# A nanobody against a DUF6673 protein from Clostridium botulinum

The starting design was a 120-residue nanobody that rested mainly through its CDR2 loop on a DUF6673 family protein from Clostridium botulinum. All structures and binding outcomes here were predicted, and none were measured.

Target sequence (possibly one domain): MLINNVEIEDLDLLDADVAERYQGALEKMEKAEKIETTNLSEIIRHECGKVFDFLNEVFGEGTDKKIFGNKTNYGECENAFKQLIDYANKEVKNITKKFK

Starting nanobody: EVQLVESGGGLVQPGGSLRLSCAASGFTISGYNMAWFRQAPGKEREFVAESFIFGSTLYGASVVGRFTMSRDDSKNTVYLQMNSLRAEDTAVYYCAAKKGGNIDGPFDYWGQGTLVTVSS

Here is the predicted structure of the unmutated complex.
């Protein structure tokens, strides 16, 4: 699959171990610390860090570096997360169709 | 039709508290940065707070420590808890929403505003 024009392995939600890692990563992101600050750069680093941890949990260590390099850009991180969630939602719909 | 509707404004004494609400309709706030702005008479619009999609909040220096923004995605609503109010907090308070992916872009949707008056 393509995330920000970087090829990574497809998310196989029919694999029980993959589905468990994906759901666990979503739960960790939901429970992650929420900070309050006047500092925009702190917000960007913190919010992007959630996306980095999510990608590395789902696809393995180093996935964040593969996609983003050394950059910490909020727009790129948000777009990457959205692309992955959209892909996962499409796969759930395809699975549901097959079981009709 | 997209709407943002602020409520909870009113007259309050210095040192008092108010809680503003902003109910969104026509879109789901979970994919948006939500923000509060304010405009006092004769002044430019001032940034108050912004809630990012993963829940962290950026505050303006003039309100940090006194105001708390929160969001309830299940009710499609954001809140501004205003404590230790001062006369300089007197303004029309606006709710705004910006679709994710463009942190530098303008806010796409704005509410009509709610008046907060802090006076003895």
């Amino acid at each position: 699959m393509l995330i920000n024009n970087v090829e990574i392995e497809d998310l196989d939600l029919l694999d029980a171990d993959v589905a468990e890692r994906y759901q666990g990563a979503l739960e960790k992101m939901e429970k992650a610390e929420k900070i309050e600050t006047t500092n925009l750069s702190e917000i960007i680093r913190h919010e992007c860090g959630k996306v980095f941890d999510f990608l590395n949990e789902v696809f393995g260590e180093g996935t964040d570096k593969k996609i983003f390099g050394n950059k910490t850009n909020y727009g790129e991180c948000e777009n990457a997360f959205k692309q992955l969630i959209d892909y996962a939602n499409k796969e759930v719909k395809n699975i549901t169709k097959k079981f009709k | 039709e997209v709407q943002l509707v602020e409520s909870g404004g009113g007259l309050v004494q210095p040192g008092g508290s108010l809680r503003l609400s902003c109910a969104a309709s026509g879109f789901t706030i979970s994919g948006y940065n939500m923000a509060w702005f304010r405009q006092a008479p004769g002044k430019e619009r001032e940034f108050v707070a912004e809630s990012f999609i993963f829940g962290s909040t950026l505050y303006g220096a003039s309100v940090v420590g006194r105001f708390t923004m929160s969001r309830d995605d299940s009710k499609n609503t954001v809140y501004l808890q205003m404590n230790s109010l001062r006369a300089e907090d007197t303004a029309v308070y606006y709710c705004a929403a910006k679709k994710g992916g463009n942190i530098d872009g303008p806010f796409d949707y704005w509410g009509q505003g709610t008046l907060v008056t802090v006076s003895s």

Numbering runs sequentially along each chain, without an antibody scheme. The binder's Phe52, Ile53, Phe54 and Ser56 lay against a largely helical target surface that included Ile43, Glu47, Tyr74, Glu78 and Phe81. Binder residues 57 to 59 ran alongside the target's strand from Ile35 to Thr37 and the loop after it. CDR1 and CDR3 reached the target around Tyr74 and Glu78.

Each mutant was built from and compared with the best design so far, called the reference. Mutations always refer to the binder.

## CDR2 along the target's strand and helices

The first mutant combined T57V and L58F. Thr57 had formed backbone hydrogen bonds with the target's Ile35 and Thr37, while Leu58 lay against its Thr38, Asn39, Leu40 and Ile43. The pair was predicted to bind worse. Both new residues kept those contacts, but the binder's Phe54 lost backbone hydrogen bonds to the target's Glu47 and Lys50. The bulkier ring may have shifted the loop, although valine could also have been responsible.

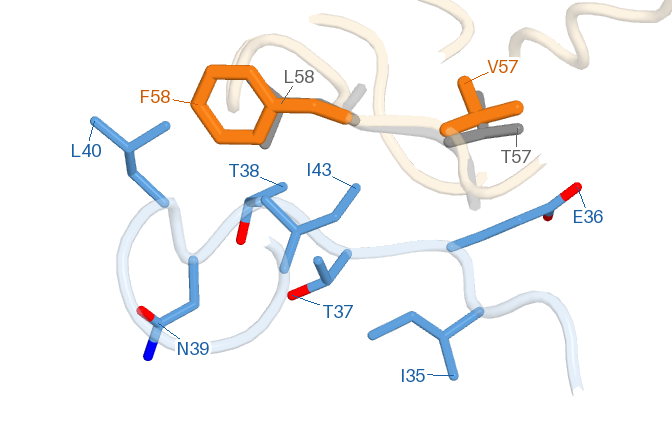
L58F and T57V beside target residues Ile35 to Leu40 and Ile43, with old side chains gray, new ones orange and the target's residues blue. The close-ups each come from a single predicted structure, whose polar contacts are dashed; the text follows the consensus of the predictions, so the two can differ.

F54W and S56V came next. Phe54 had nestled among the target's Met29, Glu47, Val51 and Phe81, and Ser56 had hydrogen-bonded to its Glu47 and the backbone of Ile35. This mutant was predicted to bind far worse, and no reliable pose emerged. Either an oversized indole or the loss of serine's hydroxyl could have disrupted the fit.

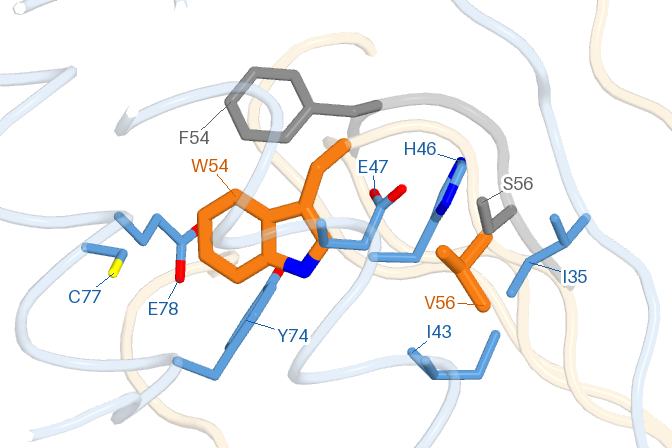
F54W and S56V laid onto the reference pose, near the target's Ile35, Ile43, Glu47 and Tyr74.

## The loops around the target's Tyr74 and Glu78

N33R and G100R placed arginines in CDR1 and CDR3. Asn33 had hydrogen-bonded to the target's Tyr74, and Gly100 had only grazed its Glu78. The mutant was predicted to bind better and became the reference. Arg100 formed a salt bridge with Glu78, while Arg33 merely brushed Tyr74 and Glu78. The binder's Ile53 also gained contact with the target's Tyr74 and Phe81. Charge pairing plausibly helped, but neither arginine was tested alone.

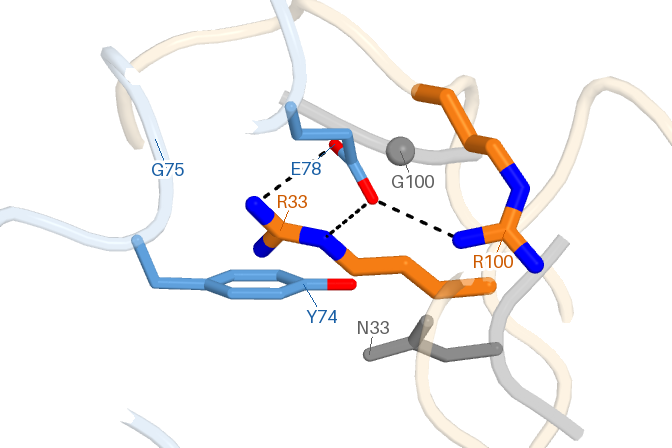
G100R and N33R with the target's Tyr74, Gly75 and Glu78.

## CDR2 and its neighboring loops

R33N reversed one of those changes and was paired with S56W. Arg33 had made only glancing contact, whereas Ser56 sat against the target's Ile35, Ile43 and Glu47. The prediction was for far worse binding, with no dependable placement of the nanobody. Asn33 had been compatible with the starting pose, so tryptophan in serine's small space was the likelier cause.

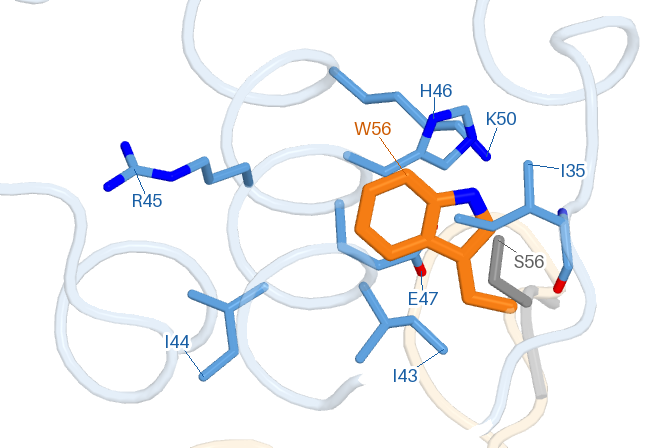
S56W laid onto the reference pose, among the target's Ile35, Ile43, His46, Glu47 and Lys50.

R33N was then combined with F54M, replacing the ring that touched the target's Met29, Glu47, Lys50, Val51 and Phe81. This mutant was predicted to bind worse. Met54 reached the same residues and Asn33 hydrogen-bonded to the target's Glu78, but the binder's Arg100 lost its salt bridge. A flexible chain may have filled the pocket less well than a ring, though the change at 33 could equally have mattered.

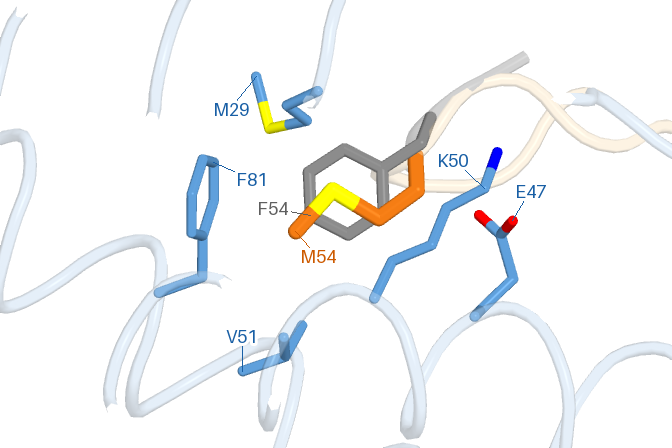
F54M with the target's Met29, Glu47, Lys50, Val51 and Phe81.

Y59L replaced a tyrosine that leaned on the target's Glu36 and shared a backbone hydrogen bond with its Thr37. Predicted binding was about the same, so the reference stayed. Leucine preserved both interactions, suggesting that the aromatic ring contributed little.

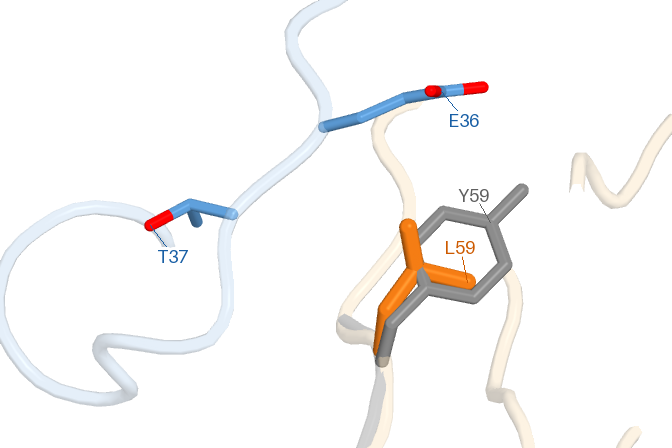
Y59L beside the target's Glu36 and Thr37.

The next mutant carried I53L and R100H. Ile53 had touched the target's Tyr74, Glu78 and Phe81, with backbone hydrogen bonds to Glu47 and Tyr74, and Arg100 had paired with Glu78. The two together left predicted binding essentially unchanged, and neither was kept. Leu53 reproduced isoleucine's contacts, while His100 offered a hydrogen bond in place of the salt bridge. Both might have been neutral, or their effects might have canceled.

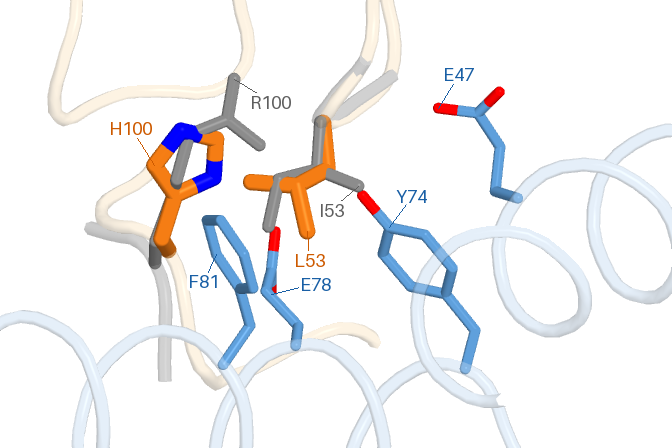
I53L and R100H with the target's Glu47, Tyr74, Glu78 and Phe81.

Y59E and G101P altered the tyrosine beside the target's Glu36 and a glycine whose backbone hydrogen-bonded to its Glu78. The mutant was predicted to bind far worse. Glu59 brought negative charge close to Glu36. Pro101 touched the target's Glu78 and Asn79 but lost the hydrogen bond, consistent with proline having no backbone NH. Charge repulsion and the lost bond were both credible causes.

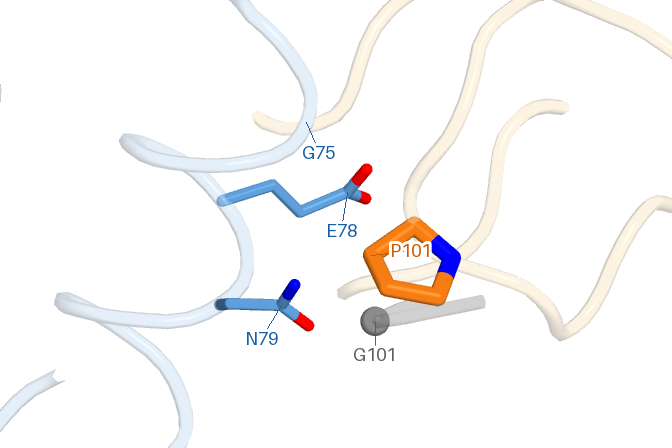
G101P near the target's Gly75, Glu78 and Asn79.

S56V was then tried alone, replacing the serine that hydrogen-bonded to the target's Ile35 and Glu47. By itself it was predicted to bind far worse, leaving no trustworthy pose. Valine adds branching and has no hydroxyl, so the site probably needed a small, polar side chain. This mutation was enough to account for the earlier result with F54W, leaving the effect of Trp54 unknown.

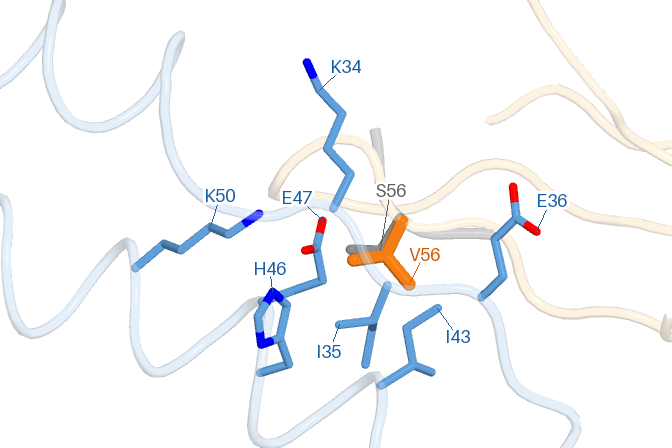
S56V laid onto the reference pose, near the target's Ile35, Ile43, Glu47 and Lys50.

F52I and R100I followed. Phe52 had spanned the target's Ile43, Glu47 and Tyr74, and Arg100 had supplied the salt bridge to its Glu78. Far worse binding was predicted. Ile52 no longer reached Ile43, and the binder's Ile53 lost its hold on Tyr74 and its packing against Glu78. Ile100 touched the target's Glu78 and Lys82 without pairing charges. Since histidine at 100 had been accommodated, losing the ring at 52 was the stronger suspect.

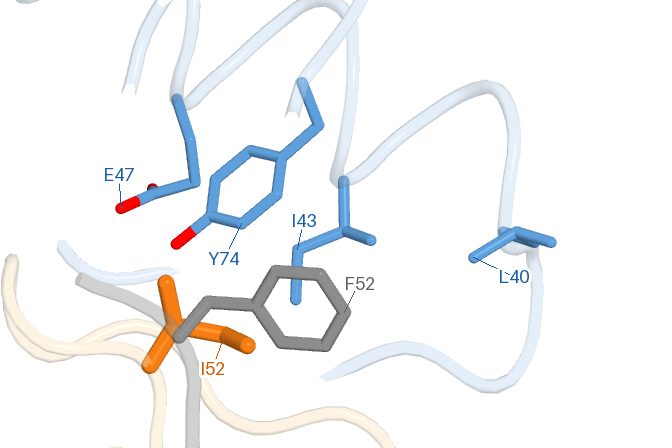
F52I with the target's Leu40, Ile43, Glu47 and Tyr74.

Y59V and R100S shortened the side chains facing the target's Glu36 and Glu78, respectively. This mutant was predicted to bind about as well as the reference and was not adopted. Val59 kept tyrosine's contacts, and Ser100 still touched Glu78, although the binder's Ile53 lost contact with the target's Tyr74 and Phe81. The salt bridge from position 100 therefore seemed dispensable in this setting.

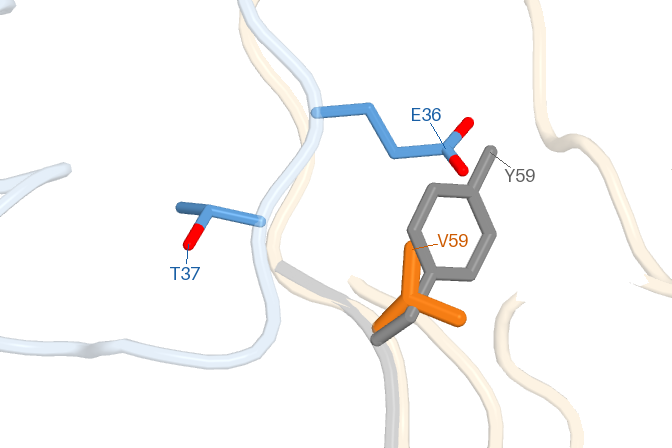
Y59V beside the target's Glu36 and Thr37.

## Position 58 and the target's loop

T57V returned, now with L58I. Thr57 had paired with the target's strand, and in the reference Leu58 covered target residues Thr37 to Leu40 as well as Ile43. The mutant was predicted to bind far worse. Val57 kept the backbone bonds, but Ile58 lost Thr37 and Asn39, and the binder's Arg100 lost its salt bridge. Branching next to the backbone may have suited this stretch poorly, though the two mutations could not be separated.

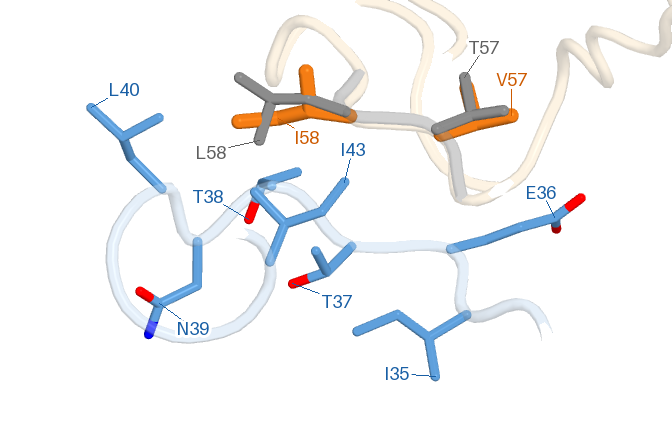
L58I and T57V alongside the target's Ile35 to Leu40 and Ile43.

L58R put a long, charged side chain in place of the same leucine. Predicted binding hardly moved, and leucine was retained. Arg58 touched the target's Thr38, Leu40 and Ile43, presumably using its hydrocarbon stem. Ile58 had touched these same residues, so contacts at this position alone did not explain the different outcomes.

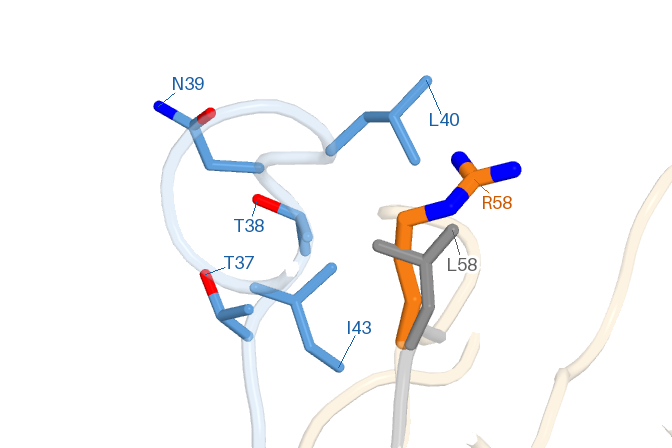
L58R with the target's Thr37 to Leu40 and Ile43.

L58T offered that target patch a short, polar residue instead of leucine. It was predicted to bind far worse, and no convincing pose was found. Threonine, like isoleucine, branches at its beta carbon, whereas leucine and arginine do not. The position thus appeared to prefer a longer side chain with an unbranched base.

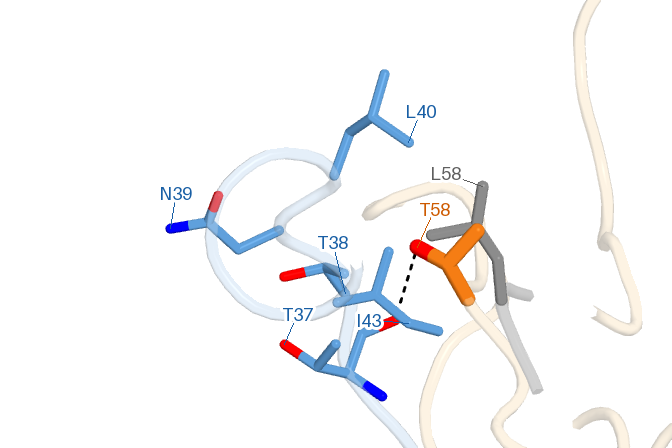
L58T with the target's Thr37 to Leu40 and Ile43.

## The helical face and the loops bordering it

I53L was next made alone, at the residue touching the target's Tyr74, Glu78 and Phe81. The mutant was predicted to bind better and took over as the reference. Leucine made the same contacts and backbone hydrogen bonds, so these did not explain the gain, though moving the branch outward may have eased the fit. In hindsight, R100H had probably offset this benefit in the earlier pair.

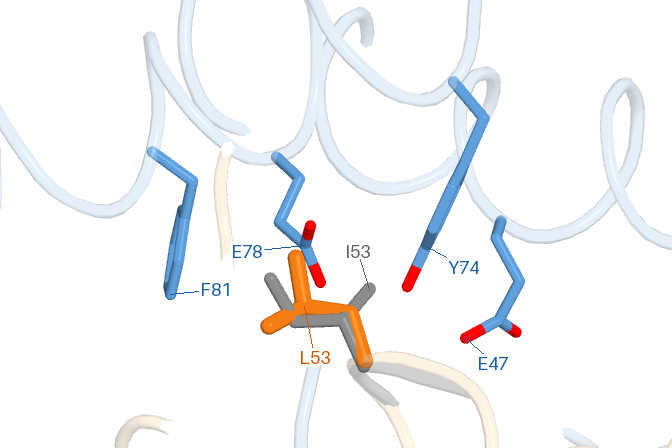
I53L with the target's Glu47, Tyr74, Glu78 and Phe81.

R33G and F52Y changed an arginine now resting on the target's Glu78 and the ring spanning its Ile43, Glu47 and Tyr74. No clear change in binding was predicted, and the reference stood. Gly33 made no stable contact, while Tyr52 kept all of phenylalanine's partners. This fitted a preference for an aromatic ring at 52 and suggested that Arg33 was not essential.

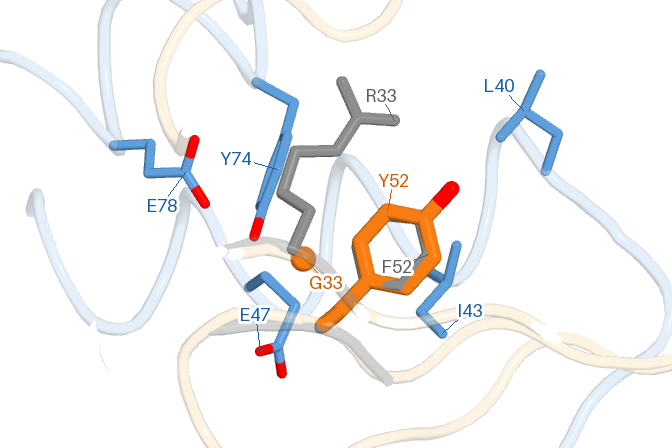
F52Y and R33G with the target's Leu40, Ile43, Glu47, Tyr74 and Glu78.

G31N and I103T were made together. Gly31 had no lasting target contact, and Ile103 by this stage touched only the target's Gly75. The mutant was predicted to bind better, becoming the new reference. Neither new residue touched the target consistently, but the binder's Arg33 gained a salt bridge to the target's Glu78, and Arg100 a hydrogen bond to its Tyr74. The benefit was probably indirect, through loop positioning, and could not be assigned to either mutation.

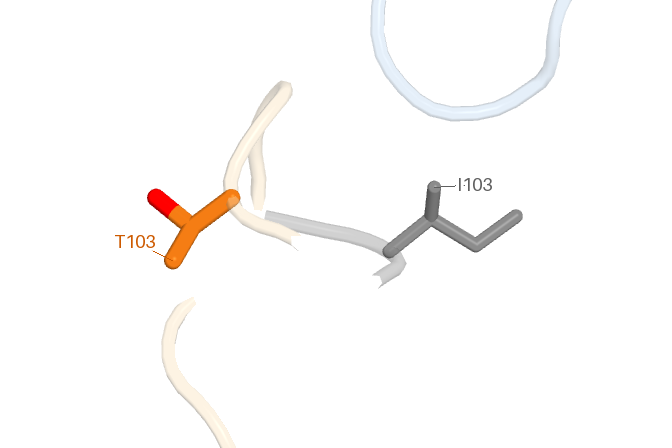
I103T, with the old binder laid onto the new pose and no target residue close enough to be drawn.

R33D and T57K replaced the arginine paired with the target's Glu78 and the threonine bonded to its strand. This combination was predicted to bind worse. Asp33 hydrogen-bonded to the target's Tyr74 but placed a negative charge near Glu78, and the binder's Arg100 lost its bond to Tyr74. Lys57 kept the backbone bonds and touched the target's Glu36. Repulsion at 33 was the more apparent cause, although lysine was not tested separately.

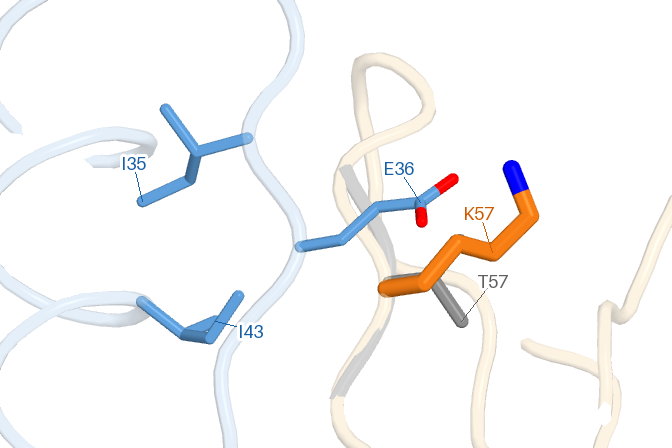
T57K near the target's Ile35, Glu36 and Ile43.

## The interface as a whole

The best design carried G31N, N33R, I53L, G100R and I103T. It was predicted to bind far better than the start, with a confidently modeled interface.

Final nanobody: EVQLVESGGGLVQPGGSLRLSCAASGFTISNYRMAWFRQAPGKEREFVAESFLFGSTLYGASVVGRFTMSRDDSKNTVYLQMNSLRAEDTAVYYCAAKKRGNTDGPFDYWGQGTLVTVSS

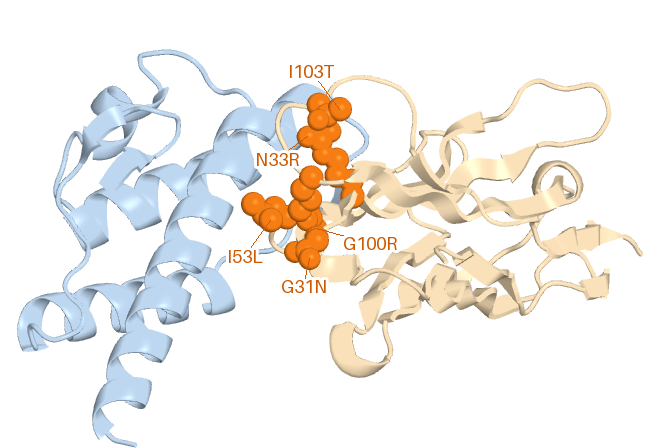
The final complex, with the target pale blue, the binder pale orange and side chains that differ from the start shown as orange spheres.

The predictions favored an interface carried by CDR2. Against the target's helices, they favored an aromatic ring at binder position 52, leucine at 53, phenylalanine in the hydrophobic pocket at 54 and a small, hydrogen-bonding serine at 56. Along the target's strand, backbone pairing at 57 and 59 persisted through substitutions, and 59 accepted leucine or valine as well as tyrosine. Position 58 suited leucine or arginine. Near the target's Glu78, the favored arrangement was arginines at 33 and 100, neither apparently indispensable, with glycine at 101.

The clearest changes to avoid were valine at 56 and threonine at 58. On evidence from paired mutations, the predictions also disfavored tryptophan at 56, isoleucine at 52 or 58, valine at 57, proline at 101, and acidic residues facing the target's Glu36 or Glu78.